# Nanobody substitutions against an archaeal mannose-6-phosphate isomerase domain protein

The target is an archaeal mannose-6-phosphate isomerase type II C-terminal domain-containing protein.

Target sequence: MKIIDKPWGREISLFNNGHVRAKIIEINPGQKLSLQYHNKKIEFLAWIDGSGEIILGNKKRAYNKDTDNKGVMIFPKTRHRFMSTKTEKVRYLELSVGSDLDIIRIEDNYGRINE

Starting nanobody, numbered sequentially along the chain: QVQLVESGGGLVQAGGSLRLSCAASGRLDDFELLGWFRQAQGKEREFVATIFSVDGFTYYTNSVKGRFTISRDDATNTVYLQMNSLKPEDTAIYYCAALHRKSGVDVSSPSYYDYWGQGTQVTVSS

Structure prediction before any mutation:
Amino acid sequence: MKIIDKPWGREISLFNNGHVRAKIIEINPGQKLSLQYHNKKIEFLAWIDGSGEIILGNKKRAYNKDTDNKGVMIFPKTRHRFMSTKTEKVRYLELSVGSDLDIIRIEDNYGRINE
Amino acid sequence: QVQLVESGGGLVQAGGSLRLSCAASGRLDDFELLGWFRQAQGKEREFVATIFSVDGFTYYTNSVKGRFTISRDDATNTVYLQMNSLKPEDTAIYYCAALHRKSGVDVSSPSYYDYWGQGTQVTVSS
């Protein structure tokens, strides 16, 4: 397994053959990933544990021990952002198919040198 | 190939309004997004606003949210920036920019944009 540290937490790569990827996204309390979409890449996101939210299109969905935590598909051209809550970290499983280069990043709060 | 021509700049008192126009020589739908940047004297060009072709989503830098509105008219291939409640800090040259349909970009970074207008001066007097 390959671990990649990020300003918001870390990614744990479980599988990657350049086309299909599986990873665990760990988000530290009070942090959020980029607001973005893909033109062709398809993703699936499932909650593992902790407390978080996601933006999916124009909607926000909460994930915690008390919610219905059915996994979600993220289809091409759908804006999305993954977040923890202010007080707890969250872990998500992410599966994806398509190119890692297929990203339109709208907002990223972690500085211009990472962009 | 593609030309972008800005107009509508000028001198205005603080609290006033201006509407900038950006006429494109091609169809707006041929771009992933179109947007506005600005450059104040002695500063780097900075992101102002963008409008996305995918669903007409609009995104703004924090300092202009609630005051500026980006829009587009596909019949005339024109993008607009309505600027209300203008402040002296909004004084800058305003540039229209466009990005061809592609991925692997950050919308706030000017280095990714393929086409630029000549710029139009906006001066807000105190």
């Amino acid at each position: 397994m390959k671990i990649i540290d990020k300003p918001w937490g870390r990614e744990i790569s479980l599988f990657n053959n350049g086309h299909v990827r599986a990873k665990i996204i760990e988000i530290n309390p009070g942090q959020k990933l980029s607001l973005q979409y893909h033109n062709k890449k398809i993703e699936f996101l499932a909650w593992i544990d902790g407390s978080g939210e996601i933006i999916l299109g124009n909607k926000k969905r909460a994930y915690n021990k008390d919610t219905d935590n059915k996994g979600v598909m993220i289809f091409p051209k759908t804006r999305h952002r993954f977040m923890s809550t202010k007080t707890e970290k969250v872990r998500y499983l992410e599966l994806s198919v398509g190119s890692d280069l297929d990203i339109i990043r709208i907002e990223d709060n972690y500085g211009r040198i990472n962009e | 190939q593609v030309q972008l021509v800005e107009s509508g700049g000028g001198l205005v008192q603080a609290g006033g309004s201006l509407r900038l126009s950006c006429a494109a020589s091609g169809r707006l739908d041929d771009f992933e997004l179109l947007g506005w940047f600005r450059q104040a004297q002695g500063k780097e060009r900075e992101f102002v606003a963008t409008i996305f072709s995918v669903d007409g989503f609009t995104y703004y830098t924090n300092s202009v949210k609630g005051r500026f509105t980006i829009s587009r008219d596909d019949a005339t291939n024109t993008v607009y920036l309505q600027m209300n409640s203008l402040k002296p800090e909004d004084t800058a040259i305003y540039y229209c920019a466009a990005l061809h349909r592609k991925s692997g970009v950050d919308v706030s970074s000017p280095s990714y944009y393929d086409y630029w207008g000549q710029g139009t001066q906006v001066t807000v007097s105190s």

All structures and binding outcomes here are computed predictions, not measurements.

## F57Y

Binding-wise, the F57Y candidate is predicted to be about level with the starting design. In the binder's CDR2, F57 rests against target R79 and I106, and tyrosine does the same. The added hydroxyl finds no evident partner, and the substitution is not kept.

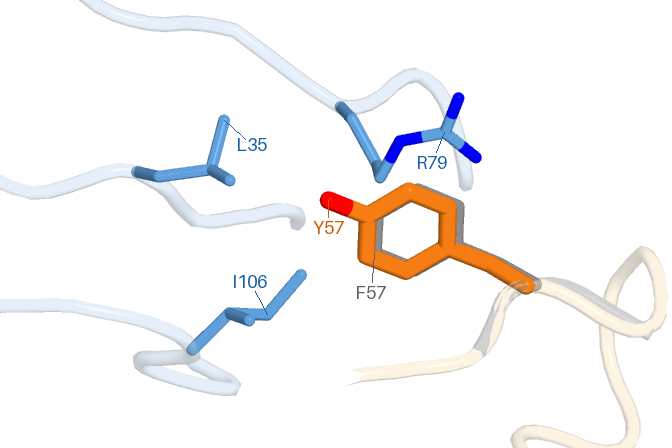
F57Y with target L35, R79 and I106, showing the old side chain in gray, the new one in orange and target residues in blue. The close-ups each come from a single predicted structure, whose polar contacts are dashed; the text counts only contacts that most of the models share.

## Y59V

In the Y59V candidate, predicted recognition of the target is far poorer than in the starting design. Y59 in CDR2 lies against target I106 and E107 and hydrogen-bonds to E107. With valine, no reliable complex emerges, probably because it lacks both the reach and the hydroxyl.

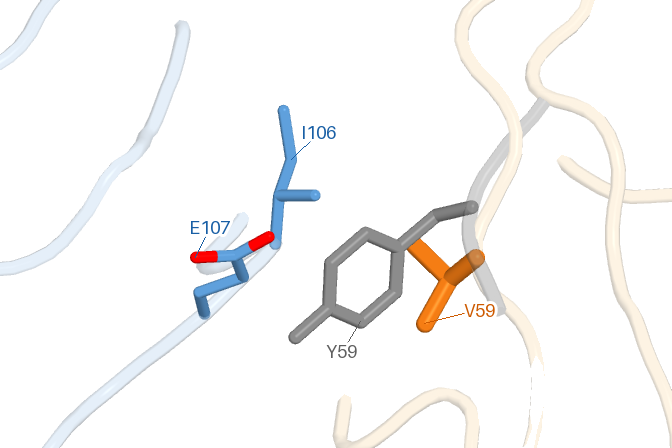
Y59V with target I106 and E107.

## D55Y, G104F and D106E

The short version for D55Y, G104F and D106E: likely much worse binding, with no dependable placement predicted. In the starting binder, D55 forms a salt bridge with target R79, the CDR3 residue G104 pairs its backbone with target L101 and I103, and D106 grazes target R105. Losing the salt bridge or crowding the paired backbone could be responsible, but the effects cannot be separated.

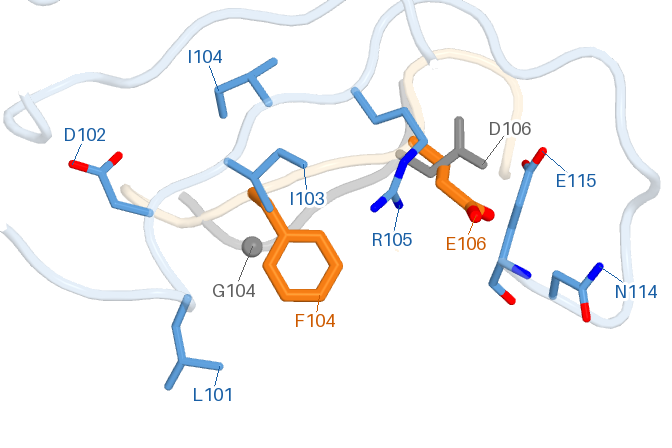
G104F and D106E laid onto the earlier pose, with target L101, D102, I103, I104 and R105.

## F57D, Y59L and V107D

The combination of F57D, Y59L and V107D is worth a look because it is predicted to impair binding severely. All three original side chains touch target I106, and binder V107 also hydrogen-bonds to target R105, backbone to backbone. The candidate has no trustworthy bound structure, plausibly because two carboxylates replace hydrophobic cover around an isoleucine.

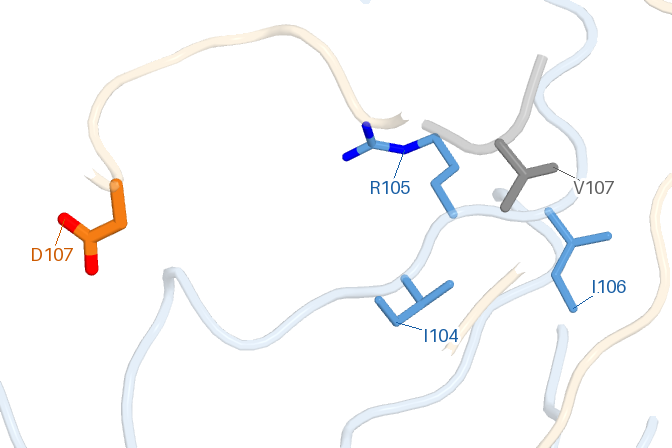
V107D laid onto the earlier pose, with target I104, R105 and I106.

## F52W, S103T and G104M

Together, F52W, S103T and G104M are predicted to render the binder far less potent than the starting design. Binder F52 sits against target Y37 and I106, binder S103 hydrogen-bonds to target N39 and D102, and binder G104 pairs with the target backbone. The candidate cannot be placed with confidence. Each substitution adds bulk, so crowding is possible at any of these sites.

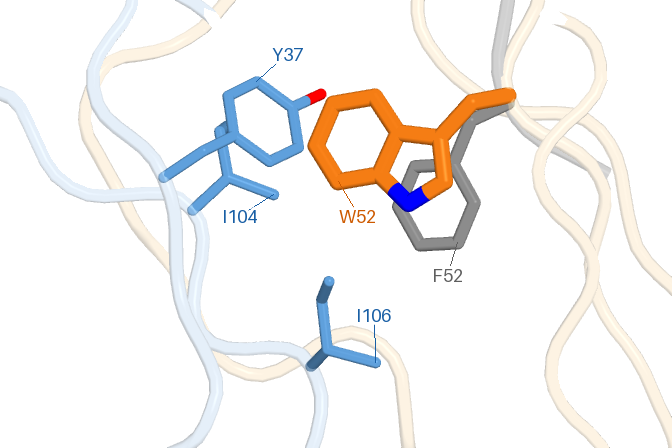
F52W laid onto the earlier pose, with target Y37, I104 and I106.

## F57W

F57W is expected to leave the binder much less able to bind the target. The packing against target R79 and I106 gives way to an uncertain complex. Since tyrosine is tolerated, the site seems to suit a single aromatic ring better than the broader indole.

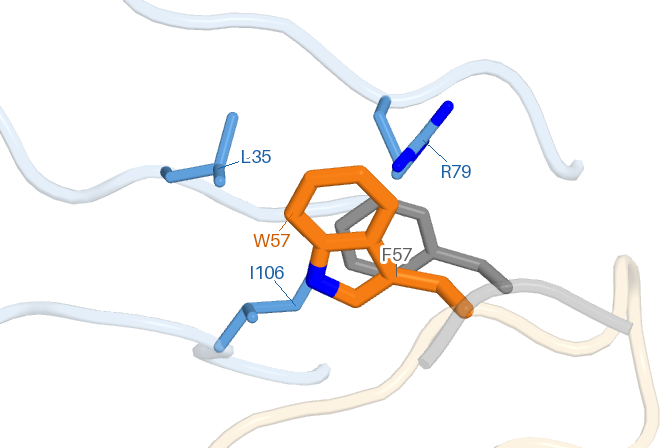
F57W with target L35, R79 and I106.

## F57I, D106S and S108A

Binding-wise, the candidate with F57I, D106S and S108A is predicted to be badly impaired, with no settled binding mode. In the starting binder, D106 only brushes target R105 and S108 has no consistent partner. Suspicion therefore falls on replacing the flat ring against target R79 and I106 with a branched chain, although F57I is not tested alone.

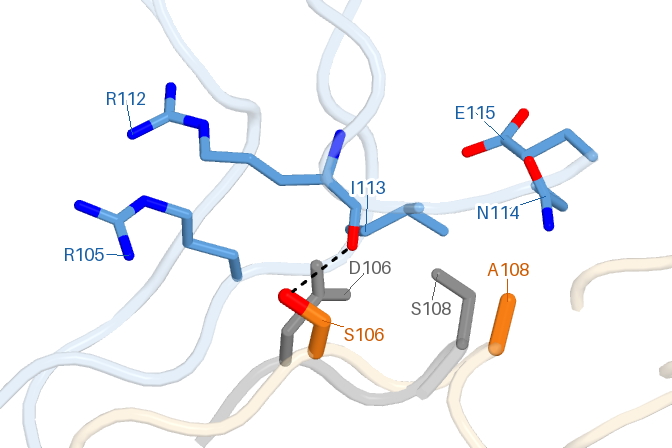
D106S and S108A with target R105, R112, I113, N114 and E115.

## Y59L

In the Y59L candidate, modelled recognition of the target is far poorer, and no reliable complex forms. Leucine is longer than valine but likewise cannot hydrogen-bond to target E107 through its side chain. Hydrophobicity alone appears insufficient beside target I106 and E107.

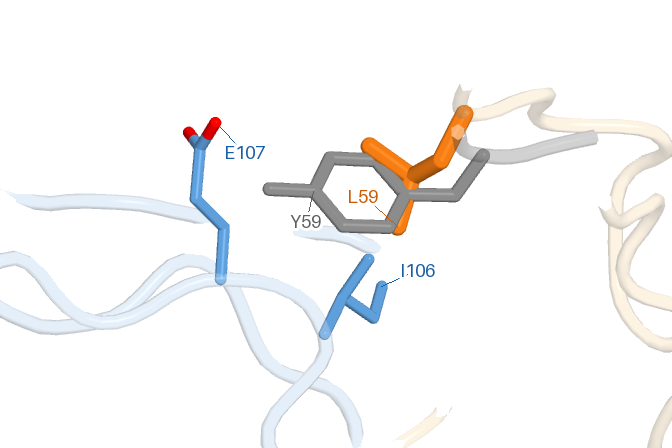
Y59L with target I106 and E107.

## F57V, V105G and Y112W

The short version for F57V, V105G and Y112W: much worse predicted binding, with the binder's placement uncertain. Binder V105 pairs its backbone with target I103 and R105 and rests its side chain on target I104. Glycine removes that side chain and may loosen the pairing, while F57V removes an interface ring. Binder Y112 has no lasting contact beforehand, but none of the three is isolated.

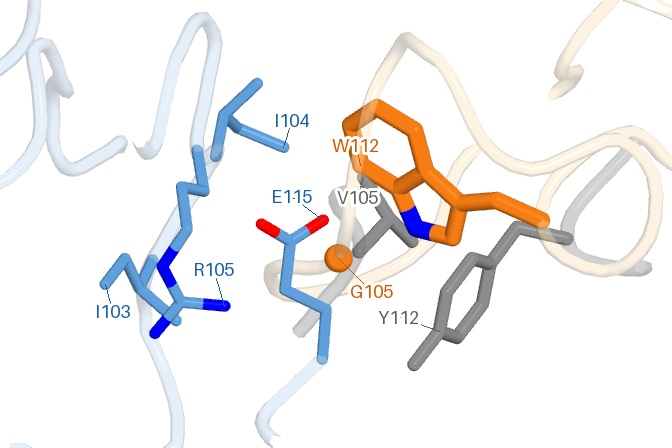
V105G and Y112W laid onto the earlier pose, with target I103, I104, R105 and E115.

## Y59S and S103G

The pair Y59S and S103G merits a look because it sharply weakens computed binding, leaving no credible complex. Y59S removes the ring against target I106 and E107, and S103G removes the hydroxyl beside target N39 and D102. Earlier results at binder position 59 suggest that the first loss could suffice.

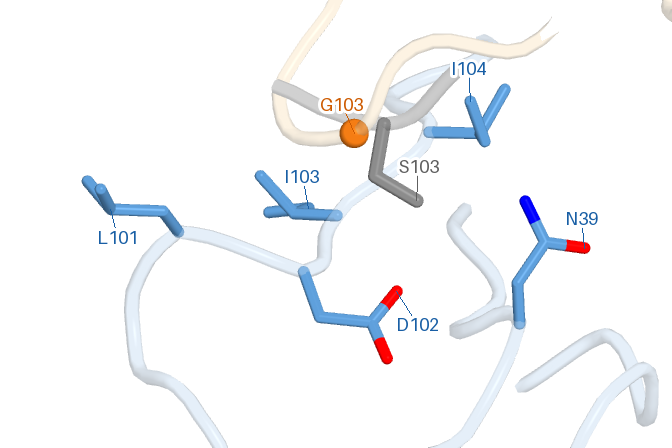
S103G laid onto the earlier pose, with target N39, L101, D102, I103 and I104.

## V107E

V107E is predicted to make the binder far less potent than the starting design, which remains the best design so far. The valine touches target I106 while its backbone bonds to target R105, whereas glutamate yields no dependable arrangement. A charge probably sits poorly against that hydrophobic surface, consistent with the candidate containing V107D.

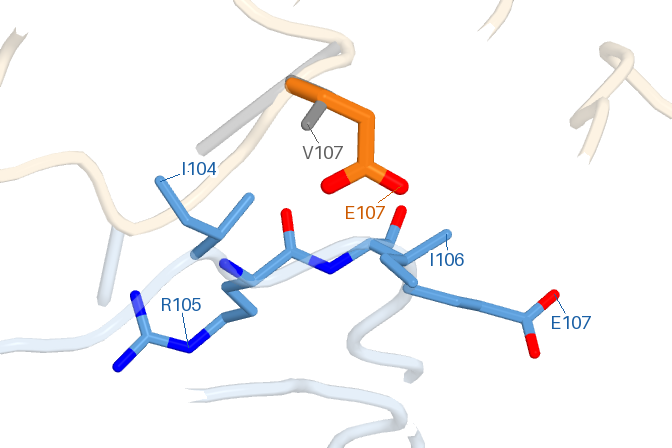
V107E laid onto the earlier pose, with target I104, R105, I106 and E107.

## V54F

V54F is expected to leave the binder better able to bind, and this candidate becomes the best design so far. Both valine and phenylalanine at this CDR2 position contact target Y37 and K77. The larger ring presumably covers more of the tyrosine and of the lysine's aliphatic stem.

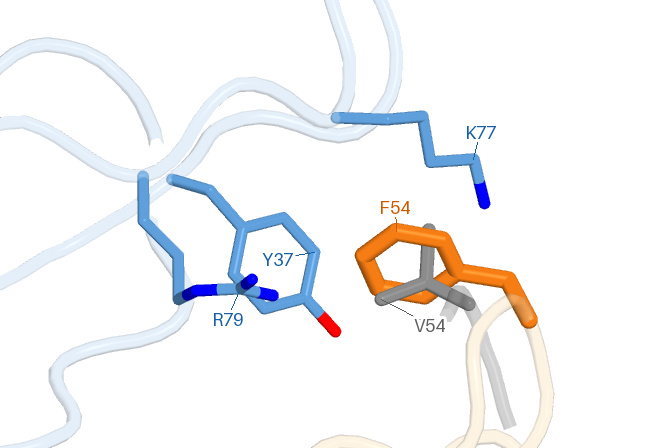
V54F with target Y37, K77 and R79.

## G104D

Binding-wise, adding G104D to the V54F design gives a candidate predicted to be greatly impaired. The glycine makes backbone hydrogen bonds with target L101 and I103, but with aspartate the complex is unresolved. Either the added side chain or its charge, close to binder D106, may be unfavorable in this version of CDR3.

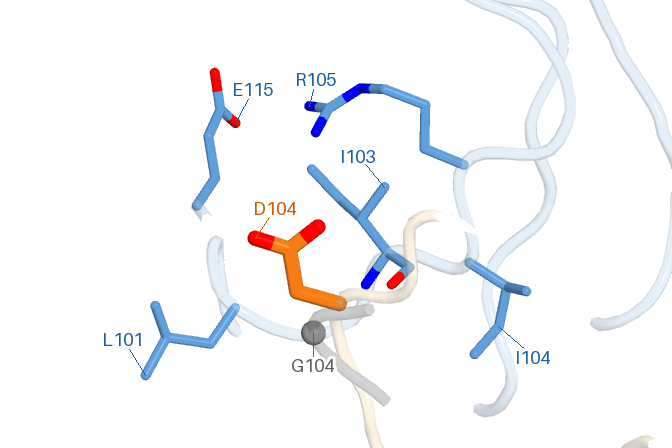
G104D laid onto the earlier pose, with target L101, I103, I104, R105 and E115.

## F52N and Y112N

With F52N and Y112N, predicted recognition is far poorer than in the V54F design. There, binder F52 meets target Y37 and I106, and binder Y112 leans on target N114. The candidate lacks a convincing bound structure. A small polar amide is probably a poor substitute for the ring at position 52, though both substitutions may contribute.

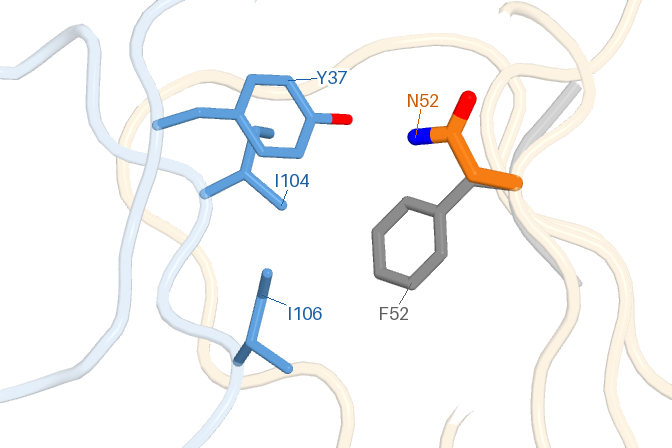
F52N laid onto the earlier pose, with target Y37, I104 and I106.

## F54R and S103E

The short version for F54R and S103E: much worse predicted binding than the V54F design, and no reliable placement. Arginine replaces the ring against target Y37 and K77, bringing positive charge near a lysine. Glutamate replaces the serine that hydrogen-bonds to target N39 and D102. Charge repulsion is conceivable at either site, and this candidate cannot distinguish them.

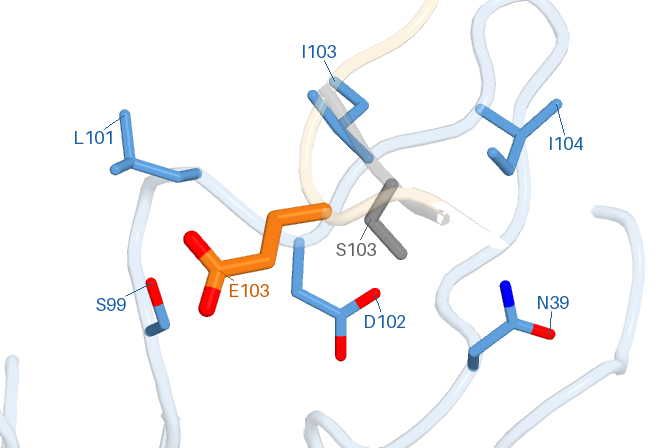
S103E with target N39, S99, L101, D102, I103 and I104.

## F57Y, S103E and D106T

The set of F57Y, S103E and D106T deserves a look because it improves predicted binding over the V54F design, and all three are carried forward. Binder Y57 touches target R79 and I106, where F57 in that design reaches only R79. Binder E103 gives up serine's hydrogen bonds and lies along target L101 and D102. Binder T106 stays against target R105 but loses the salt bridge that D106 makes in the V54F design.

Added packing may outweigh the lost polar contacts, but no single substitution can take the credit. Because S103E is accommodated here, F54R looks the likelier problem in the preceding candidate.

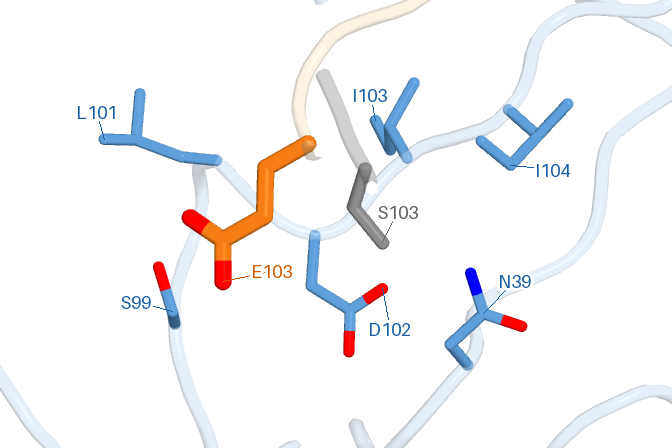
S103E among target N39, S99, L101, D102, I103 and I104.

## G104D alongside Y57, E103 and T106

G104D is predicted to render the binder more potent than the best design so far, and it is kept. Aspartate preserves the backbone hydrogen bonds to target L101 and I103 and adds a salt bridge to target R105. Nearby, binder K102 gains a backbone hydrogen bond to target N39, while binder E103 loses its packing against target D102.

The same substitution is strongly unfavorable with V54F alone. One reading is that D106T removes a competing carboxylate and frees target R105 for binder D104, though the backgrounds also differ at positions 57 and 103.

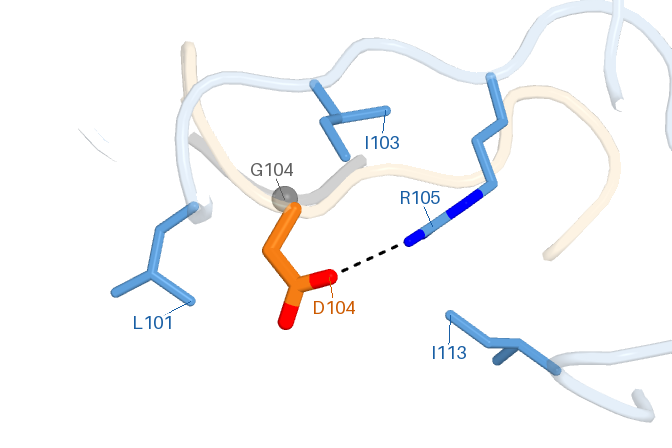
G104D with target L101, I103, R105 and I113.

## S109R and Y112H

S109R and Y112H are expected to leave the binder better able to bind than the best design so far, and both CDR3 substitutions are kept. Binder S109 has no stable contact, whereas R109 skims target I113 and E115. Binder Y112 lightly touches target I113, and H112 has no regular partner. Attraction between the arginine and target E115 is possible, but such faint contacts do not explain the gain.

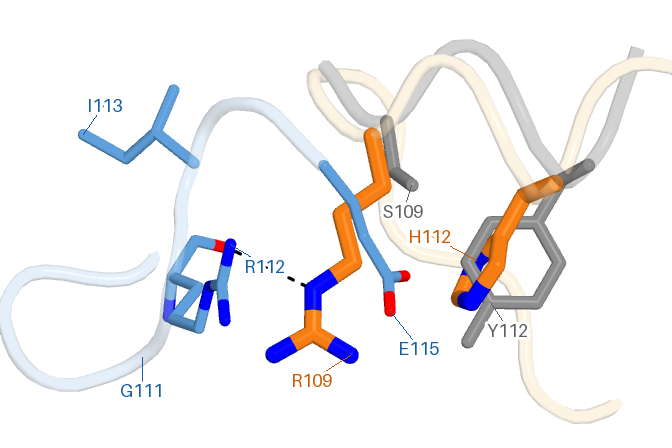
S109R and Y112H with target G111, R112, I113 and E115.

## V54F, F57Y, S103E, G104D, D106T, S109R and Y112H together

The best design overall carries these seven substitutions. It is predicted to bind far better than the starting nanobody, and its interface is modelled with confidence.

Final sequence: QVQLVESGGGLVQAGGSLRLSCAASGRLDDFELLGWFRQAQGKEREFVATIFSFDGYTYYTNSVKGRFTISRDDATNTVYLQMNSLKPEDTAIYYCAALHRKEDVTVSRPSHYDYWGQGTQVTVSS

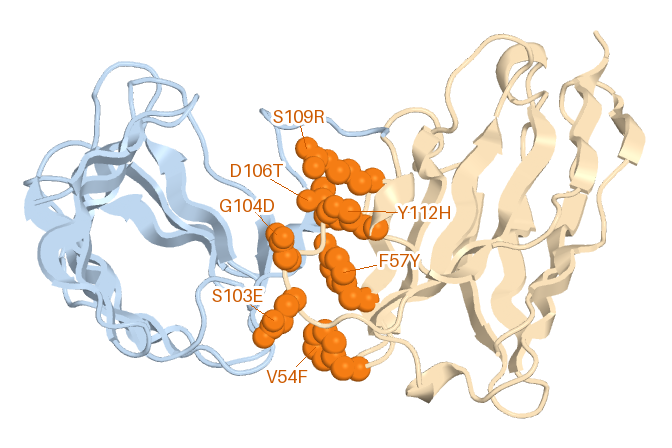
The whole final complex, with the target in pale blue, the binder in pale orange and side chains that differ from the start as orange spheres.

The predictions favor an aromatic CDR2 over target Y37, K77, R79 and I106. On the binder, that means phenylalanine at 52 and 54, phenylalanine or tyrosine at 57, and tyrosine at 59 to hydrogen-bond with target E107. Binder D55 retains its salt bridge to target R79, and E32 in CDR1 its hydrogen bonds to target Y37 and N39, although neither is tested alone.

In CDR3, they favor backbone pairing with target L101, I103 and R105, with binder V105 and V107 covering target I104 and I106. Aspartate at binder position 104 can engage target R105, but it helps only in the background containing binder Y57, E103 and T106. At the edge of the interface, binder R109 and H112 are favored as a pair.

The clearest things to avoid in the binder are valine or leucine at 59, tryptophan at 57 and negative charge at 107. Combined substitutions also argue, less directly, against nonaromatic residues at 57, arginine at 54, bulky hydrophobic residues at 104, and replacing F52 or V105.